# Fitting a nanobody to a Pseudomonas antitoxin domain protein

The target is a Pseudomonas protein containing an antitoxin Xre/MbcA/ParS-like toxin-binding domain, and the sequence here may cover only part of it. The site combines helical surface with neighboring strands and loops.

Target sequence: MSGEITPLRRLASGVRLGKSPNRGGVVEKDEIRGRILAREQEMLAQAKNDILGCGDFLPVNSLAQHFNVRAEILTPALVEWEVGNRIFSIEHQGCSLFPCYAFSTQAGLSPYPELKEIISILSPTKDSWSMAFWFFSPNGMLGGKRPRDLFSTDAVRVTLAAQDEVDGIIHG

The starting binder is a 116-residue nanobody (VHH): QLQLVESGGGLVQAGGSLRLSCTASGSTKVMGWFRQGPGKEREFVAVIRVETGSAYYVDSVKGRFTISRDNAKNTLYLQMNSLKSEDTAVYYCAANKGRTYFMRYWGKGTRVTVSS

Modelled complex:
Amino acid sequence: MSGEITPLRRLASGVRLGKSPNRGGVVEKDEIRGRILAREQEMLAQAKNDILGCGDFLPVNSLAQHFNVRAEILTPALVEWEVGNRIFSIEHQGCSLFPCYAFSTQAGLSPYPELKEIISILSPTKDSWSMAFWFFSPNGMLGGKRPRDLFSTDAVRVTLAAQDEVDGIIHG
Amino acid sequence: QLQLVESGGGLVQAGGSLRLSCTASGSTKVMGWFRQGPGKEREFVAVIRVETGSAYYVDSVKGRFTISRDNAKNTLYLQMNSLKSEDTAVYYCAANKGRTYFMRYWGKGTRVTVSS
């Protein structure tokens, strides 16, 4: 649904006690903002490419093939697990991608049980991509290790790191 | 920002039926129902994709509960038939503006009590 954009007509802002010799400041400020915004967009795109390129996130058919299960059985299970905060997914180009590291195969395919609490702690302050970045990134409370590599074997420590992350966002 | 308001809860005898409603104040892509029984954790009941109408249910309600949506009224429904005492809970509407099933917005809930 597209809205009609009615541009507000900007009145000339020349009602200033003006130092008249320099009028380039407004143009330079808009150009600087434009360059900063473009740089931020490039950094976000690169971070997403790093996550997508590491092989952690797969669409349902590839995930099913990876774990040797039927996609038609896996699809409703993924829905149930996601609505229950047992896993999360990211959206890329209209496609849902799921983290391979979230799954245990010890007694059939299912999410690691430790993941639910961590996701529940992070979810009030993080969207799906922010959550993916957190799991991917080296973490000082984990001695420089990534949450994705440690949550299933040291859930207490990773849970504390998740709580610290949320406390820092909320409280500054 | 997005507001979700549930209605339709109440007291009903076992074997009876009840229809819950949830009105959303803005557009959503995924909506669902969750419930929390006395002394229990909140659990998934049903979810629907707004665009396609694709629906998924927890096993314990399949064949008894139907999730549906009226797009013109921006309203989500849960038709609950053949109610059992274990269906007694506060029922919550939930939604996401994105396409994932990760629910970002929650209503205050509506109480359903199933008496024997």

All structures and binding effects described here are computed predictions, and none has been measured. Numbering runs sequentially along each chain rather than following an antibody scheme. Each candidate is made from, and compared with, the best design so far, called the working design.

## The framework edge

The first candidate carries Y56->F, just after CDR2, where the tyrosine rests against target P76 and V79. The mutation is computed to be neutral and is not kept. Phenylalanine touches the same residues, suggesting that the hydroxyl adds little.

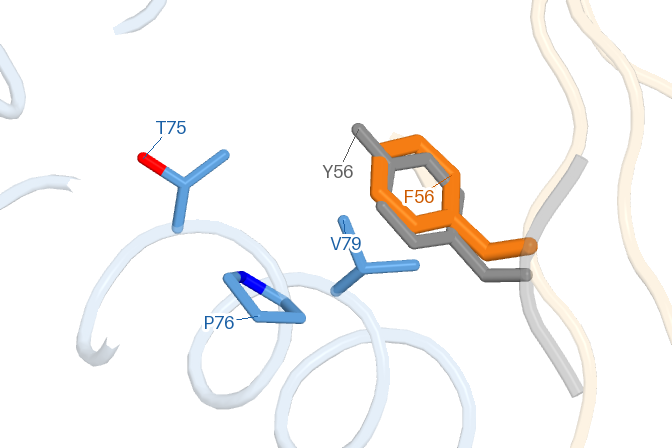
Y56->F beside target T75, P76 and V79, with the old side chain gray, the new one orange and target residues blue. Each close-up shows one of several predicted models, with close polar atoms joined by dashes; only those that persist from model to model count as bonds in the text.

## CDR3 and neighboring CDR2

T100->K replaces a CDR3 threonine that grazes target E82, S89 and S128. This is computed to be strongly unfavorable. The nanobody can no longer be placed reliably, so its new contacts are unknown. A long lysine may simply not fit here, even with an acidic partner nearby.

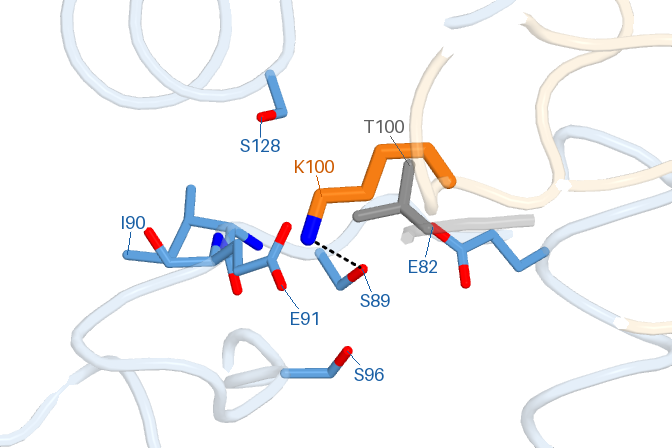
T100->K with target E82, S89, E91 and S128.

R49->E reverses a charge at the start of CDR2, where the arginine has no persistent target contact. The computed effect is neutral, and R49 stays. Glutamate makes no lasting contact either, but other residues shift: the salt bridge to target E91 passes from binder R99 to K29, R99 gains a backbone hydrogen bond to target S96, and binder T100 settles against target S89. These changes may roughly cancel.

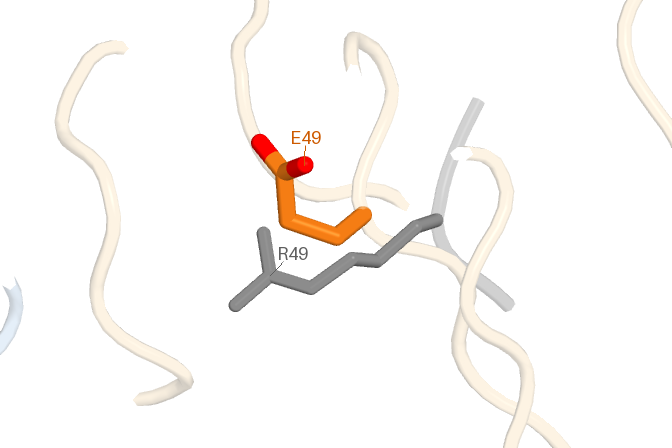
R49->E, with no target residue close enough to draw.

Back in CDR3, Y101->S removes a ring that lies across target V79, E82 and V83. The candidate is computed to be highly unfavorable, with no dependable binding pose. Serine is probably too small and polar to cover this partly hydrophobic helix face.

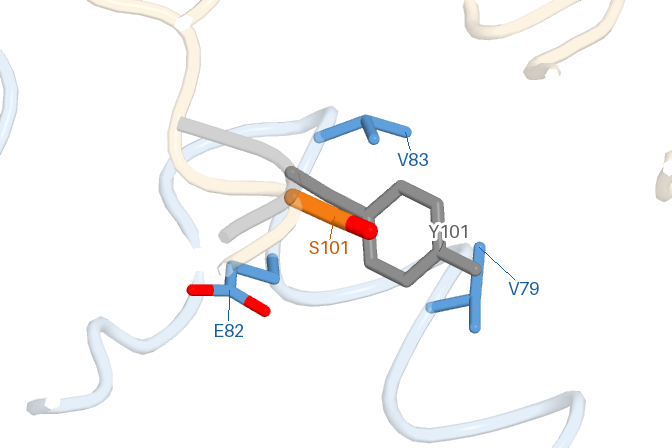
Y101->S facing target V79, E82 and V83.

Binder M103 only brushes target V83, and M103->W puts a bulky ring system in its place. The mutation is computed to be very unfavorable. No clear arrangement of the complex emerges, so contacts cannot explain the loss, though a rigid indole might disturb the shape of CDR3.

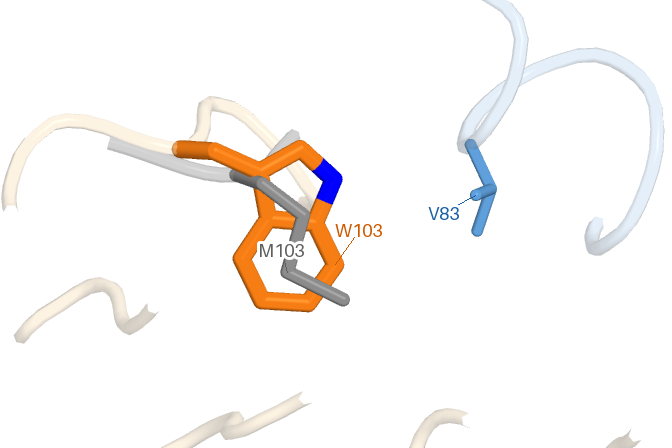
M103->W near target V83.

The next candidate pairs R99->L with T100->S. The arginine lies against target E91 and forms a salt bridge with it, while the threonine lightly touches target E82, S89 and S128. Together the mutations are computed to be strongly favorable, and both enter the working design.

L99 contacts target E91 and G94 and makes a backbone hydrogen bond to E91, while S100 hydrogen-bonds to target E82. Binder K29 takes over the salt bridge, and binder F102 gains contact with target N85 but loses M131. The smaller side chains may let the loop seat more closely, although neither mutation can be credited alone.

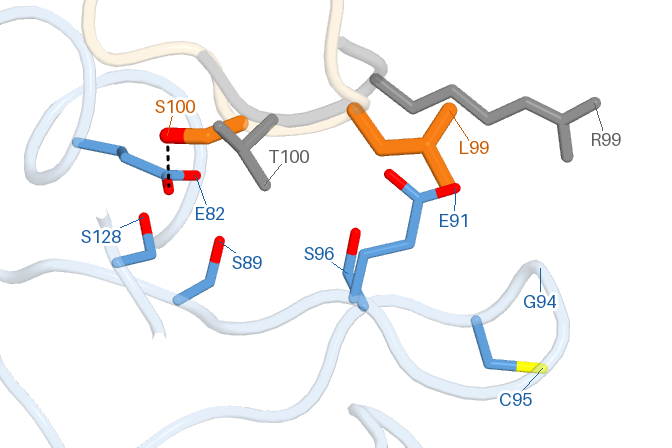
R99->L and T100->S among target E82, S89, E91, G94 and S128.

Y101->R changes the tyrosine that covers target V79, E82 and V83 and now also makes a backbone hydrogen bond to E82. The swap is computed to be unfavorable by a wide margin. Arginine keeps those contacts and even adds a salt bridge to E82, so contacts alone do not explain the result. Stripping water from a charged group beside the valines may cost more than the bridge returns.

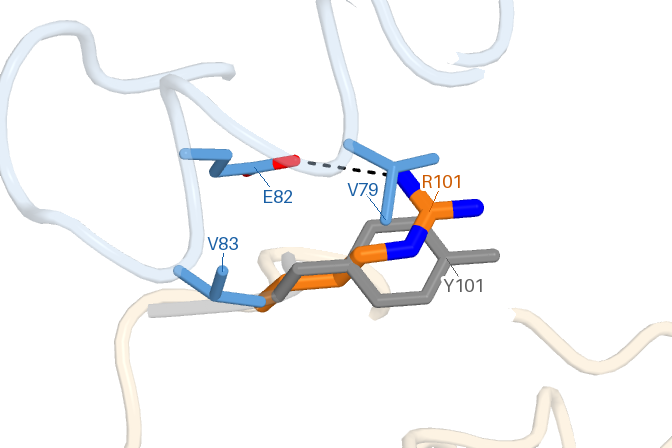
Y101->R against target V79, E82 and V83.

L99->W and S100->Q enlarge both the leucine touching target E91 and G94 and the serine bonded to target E82. This pair is computed to be strongly unfavorable, so L99 and S100 remain. W99 touches and hydrogen-bonds to target E91, and Q100 does likewise with target S128. However, the backbone bond to E91, the G94 contact and the serine's bond to E82 disappear, and binder F102 loses target N85. Added bulk at either position may unseat the loop.

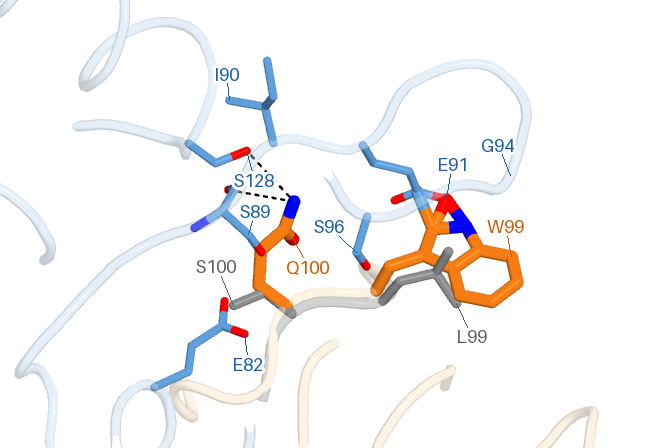
L99->W and S100->Q with target E82, E91, G94 and S128.

Near the end of CDR3, R104->E replaces an arginine that hydrogen-bonds to the backbone of target S123 and K126. The reversal is computed to be unfavorable. Glutamate finds no stable partner, probably because it cannot donate hydrogen bonds to backbone carbonyls and may be repelled by target D127.

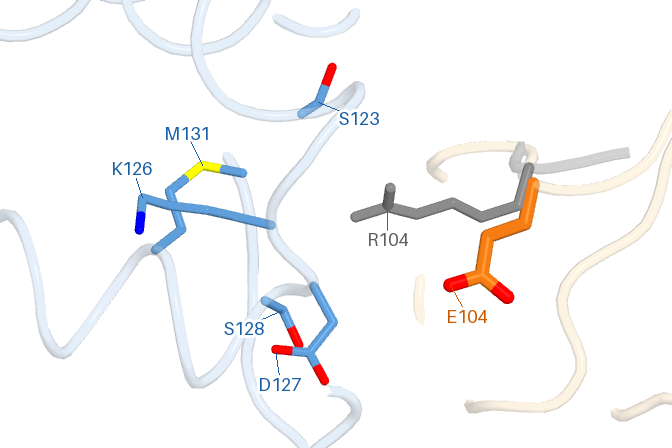
R104->E near target S123, K126 and D127.

Y101->L puts an aliphatic side chain where the ring meets target V79, E82 and V83. It is computed to be favorable and joins the working design. Leucine preserves those contacts and the backbone bond to E82, while neighboring binder F102 gains target E82, F88 and M131.

Some contacts go: binder F34 with target V83, binder L99 with target G94, and the hydrogen bond from binder S100 to target E82. Set beside serine, arginine and tyrosine, leucine seems to offer enough nonpolar surface for the helix while leaving F102 room to settle.

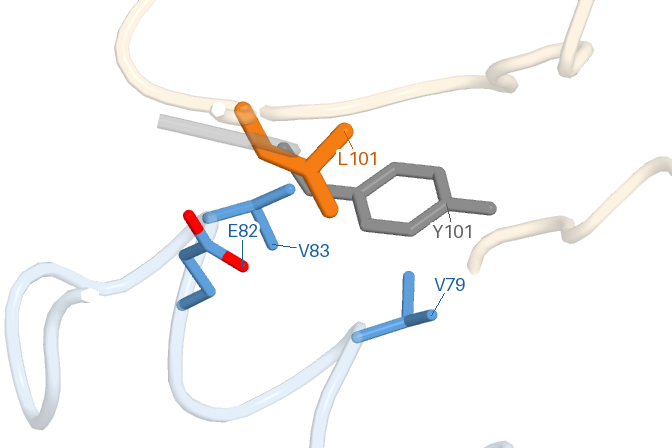
Y101->L on target V79, E82 and V83.

In CDR2, R49->Y replaces an arginine that now skims target V79 and S96. The mutation is computed to be favorable and is carried forward. Tyrosine makes only glancing contact with V79, so the reason is unclear. Losing the positive charge is not an obvious explanation, since glutamate has no net effect in the earlier background.

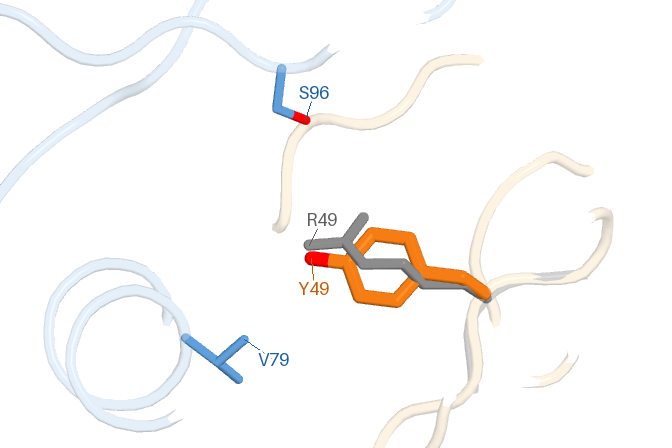
R49->Y near target V79 and S96.

R104->K keeps the charge of a CDR3 arginine that, in this working design, only grazes target D127. The computed result is essentially unchanged, and arginine stays. Lysine has no lasting target contact, but with the earlier backbone bonds already absent, there is probably little to lose.

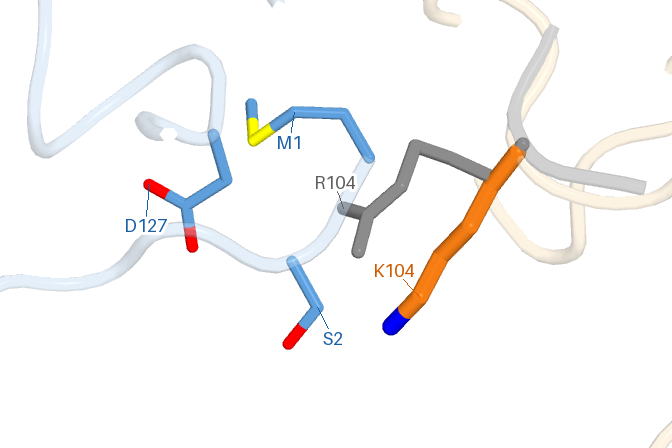
R104->K with target M1, S2 and D127.

Another candidate combines M103->F with R104->K. The methionine now has no regular target partner, and the arginine just reaches target D127. The combination is computed to be neutral and is not adopted. Neither new side chain engages the target consistently. Phenylalanine appears tolerated at binder position 103, though the changed background prevents a clean comparison with tryptophan.

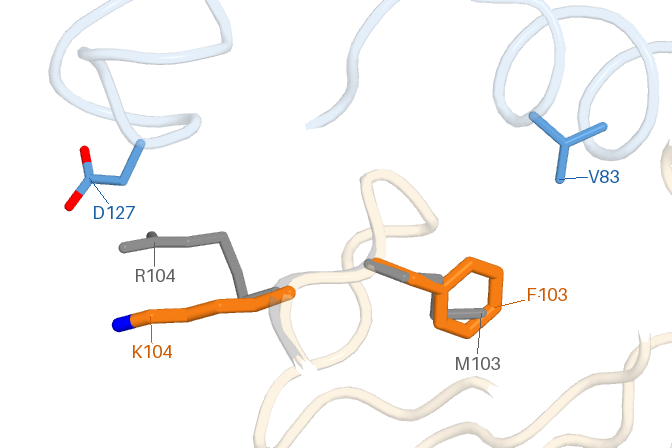
M103->F and R104->K near target V83 and D127.

G98->R and F102->E both introduce charge into CDR3. The glycine lightly touches target E91, whereas the phenylalanine nestles among target E82, N85, F88, I119, S123 and M131. The candidate is computed to be severely unfavorable and yields no trustworthy pose. Putting a carboxylate into that largely hydrophobic pocket is a likely cause, but replacing a flexible glycine could also distort the loop, and the effects cannot be separated.

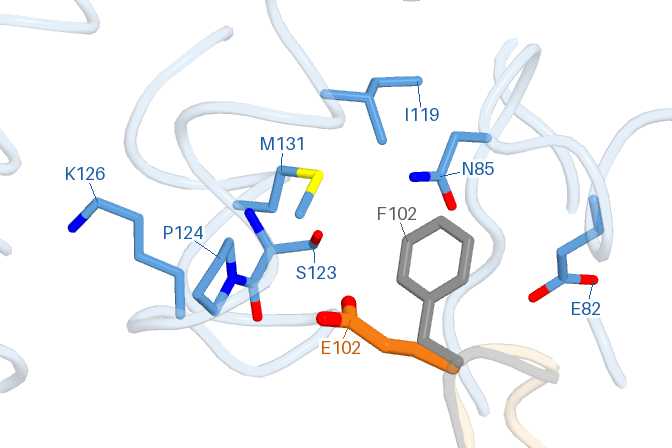
F102->E, with the variant laid onto the earlier design's pose, among target E82, N85, I119, S123 and M131.

## CDR1 and the framework flank

K29->R alters the CDR1 lysine that forms a salt bridge with target E91. It is computed to make no appreciable difference, so lysine is retained. Arginine forms the same bridge, suggesting that positive charge matters more here than exact shape.

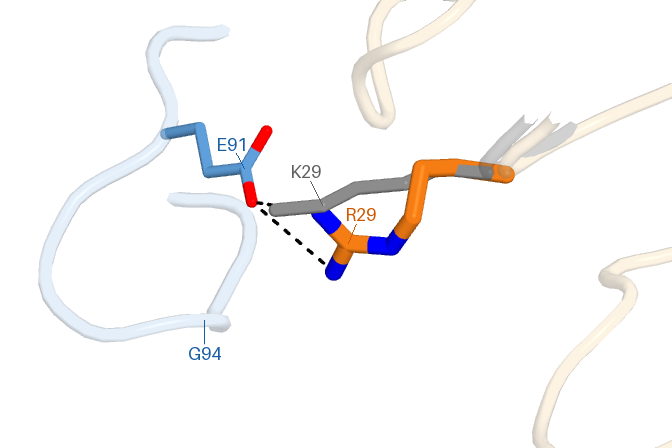
K29->R beside target E91 and G94.

Y56->V shrinks the framework tyrosine, which now spans target T75, P76 and V79. This mutation is computed to be unfavorable. Valine keeps P76 and V79 but loses T75. Binder F34 regains target V83, while binder D59 comes close to the like-charged target E80. Given that phenylalanine is tolerated earlier, a broad ring probably covers this helix better and may help hold the acids apart.

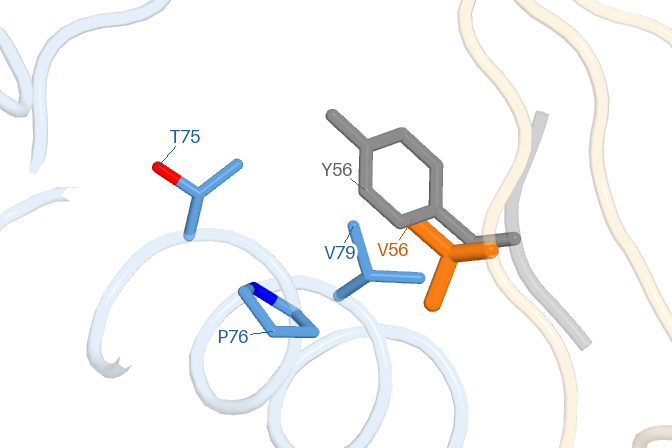
Y56->V beside target T75, P76 and V79.

## The interface as a whole

The best design carries R49->Y, R99->L, T100->S and Y101->L, a set computed to be strongly favorable relative to the start. Its interface is predicted with confidence.

Final sequence: QLQLVESGGGLVQAGGSLRLSCTASGSTKVMGWFRQGPGKEREFVAVIYVETGSAYYVDSVKGRFTISRDNAKNTLYLQMNSLKSEDTAVYYCAANKGLSLFMRYWGKGTRVTVSS

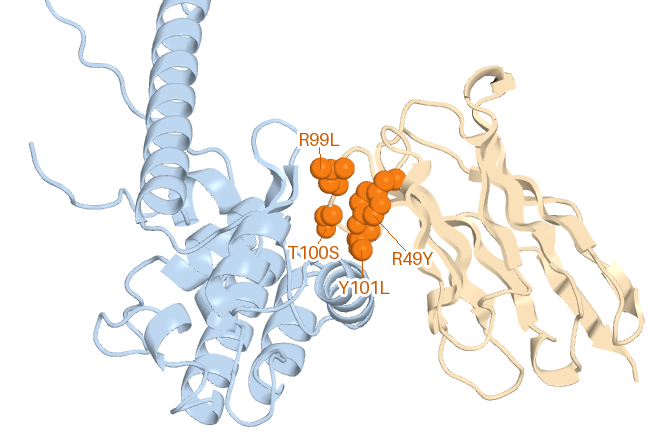
The whole final complex, with the target pale blue, the binder pale orange and side chains that differ from the start as orange spheres.

The predictions favor an interface carried by binder positions 99 to 102. L99 lies against target E91 and C95, with a backbone hydrogen bond to E91. It is favored together with a small polar S100, which in the final model hydrogen-bonds to target S128. Position 101 suits a medium-sized hydrophobic side chain over target V79, E82 and V83, and the aromatic F102 fills the pocket lined by target F88, I119 and M131.

Around this core, the models favor a ring at binder position 56, a positive charge at 29 facing target E91, and, for unclear reasons, tyrosine at 49. They argue against lysine at 100, serine or arginine at 101, tryptophan at 103 and glutamate at 104, as well as enlarging 99 and 100 together or charging 98 and 102 together. Although the site has acidic residues, predicted binding is best with compact, uncharged packing at the center and the salt bridge at the rim.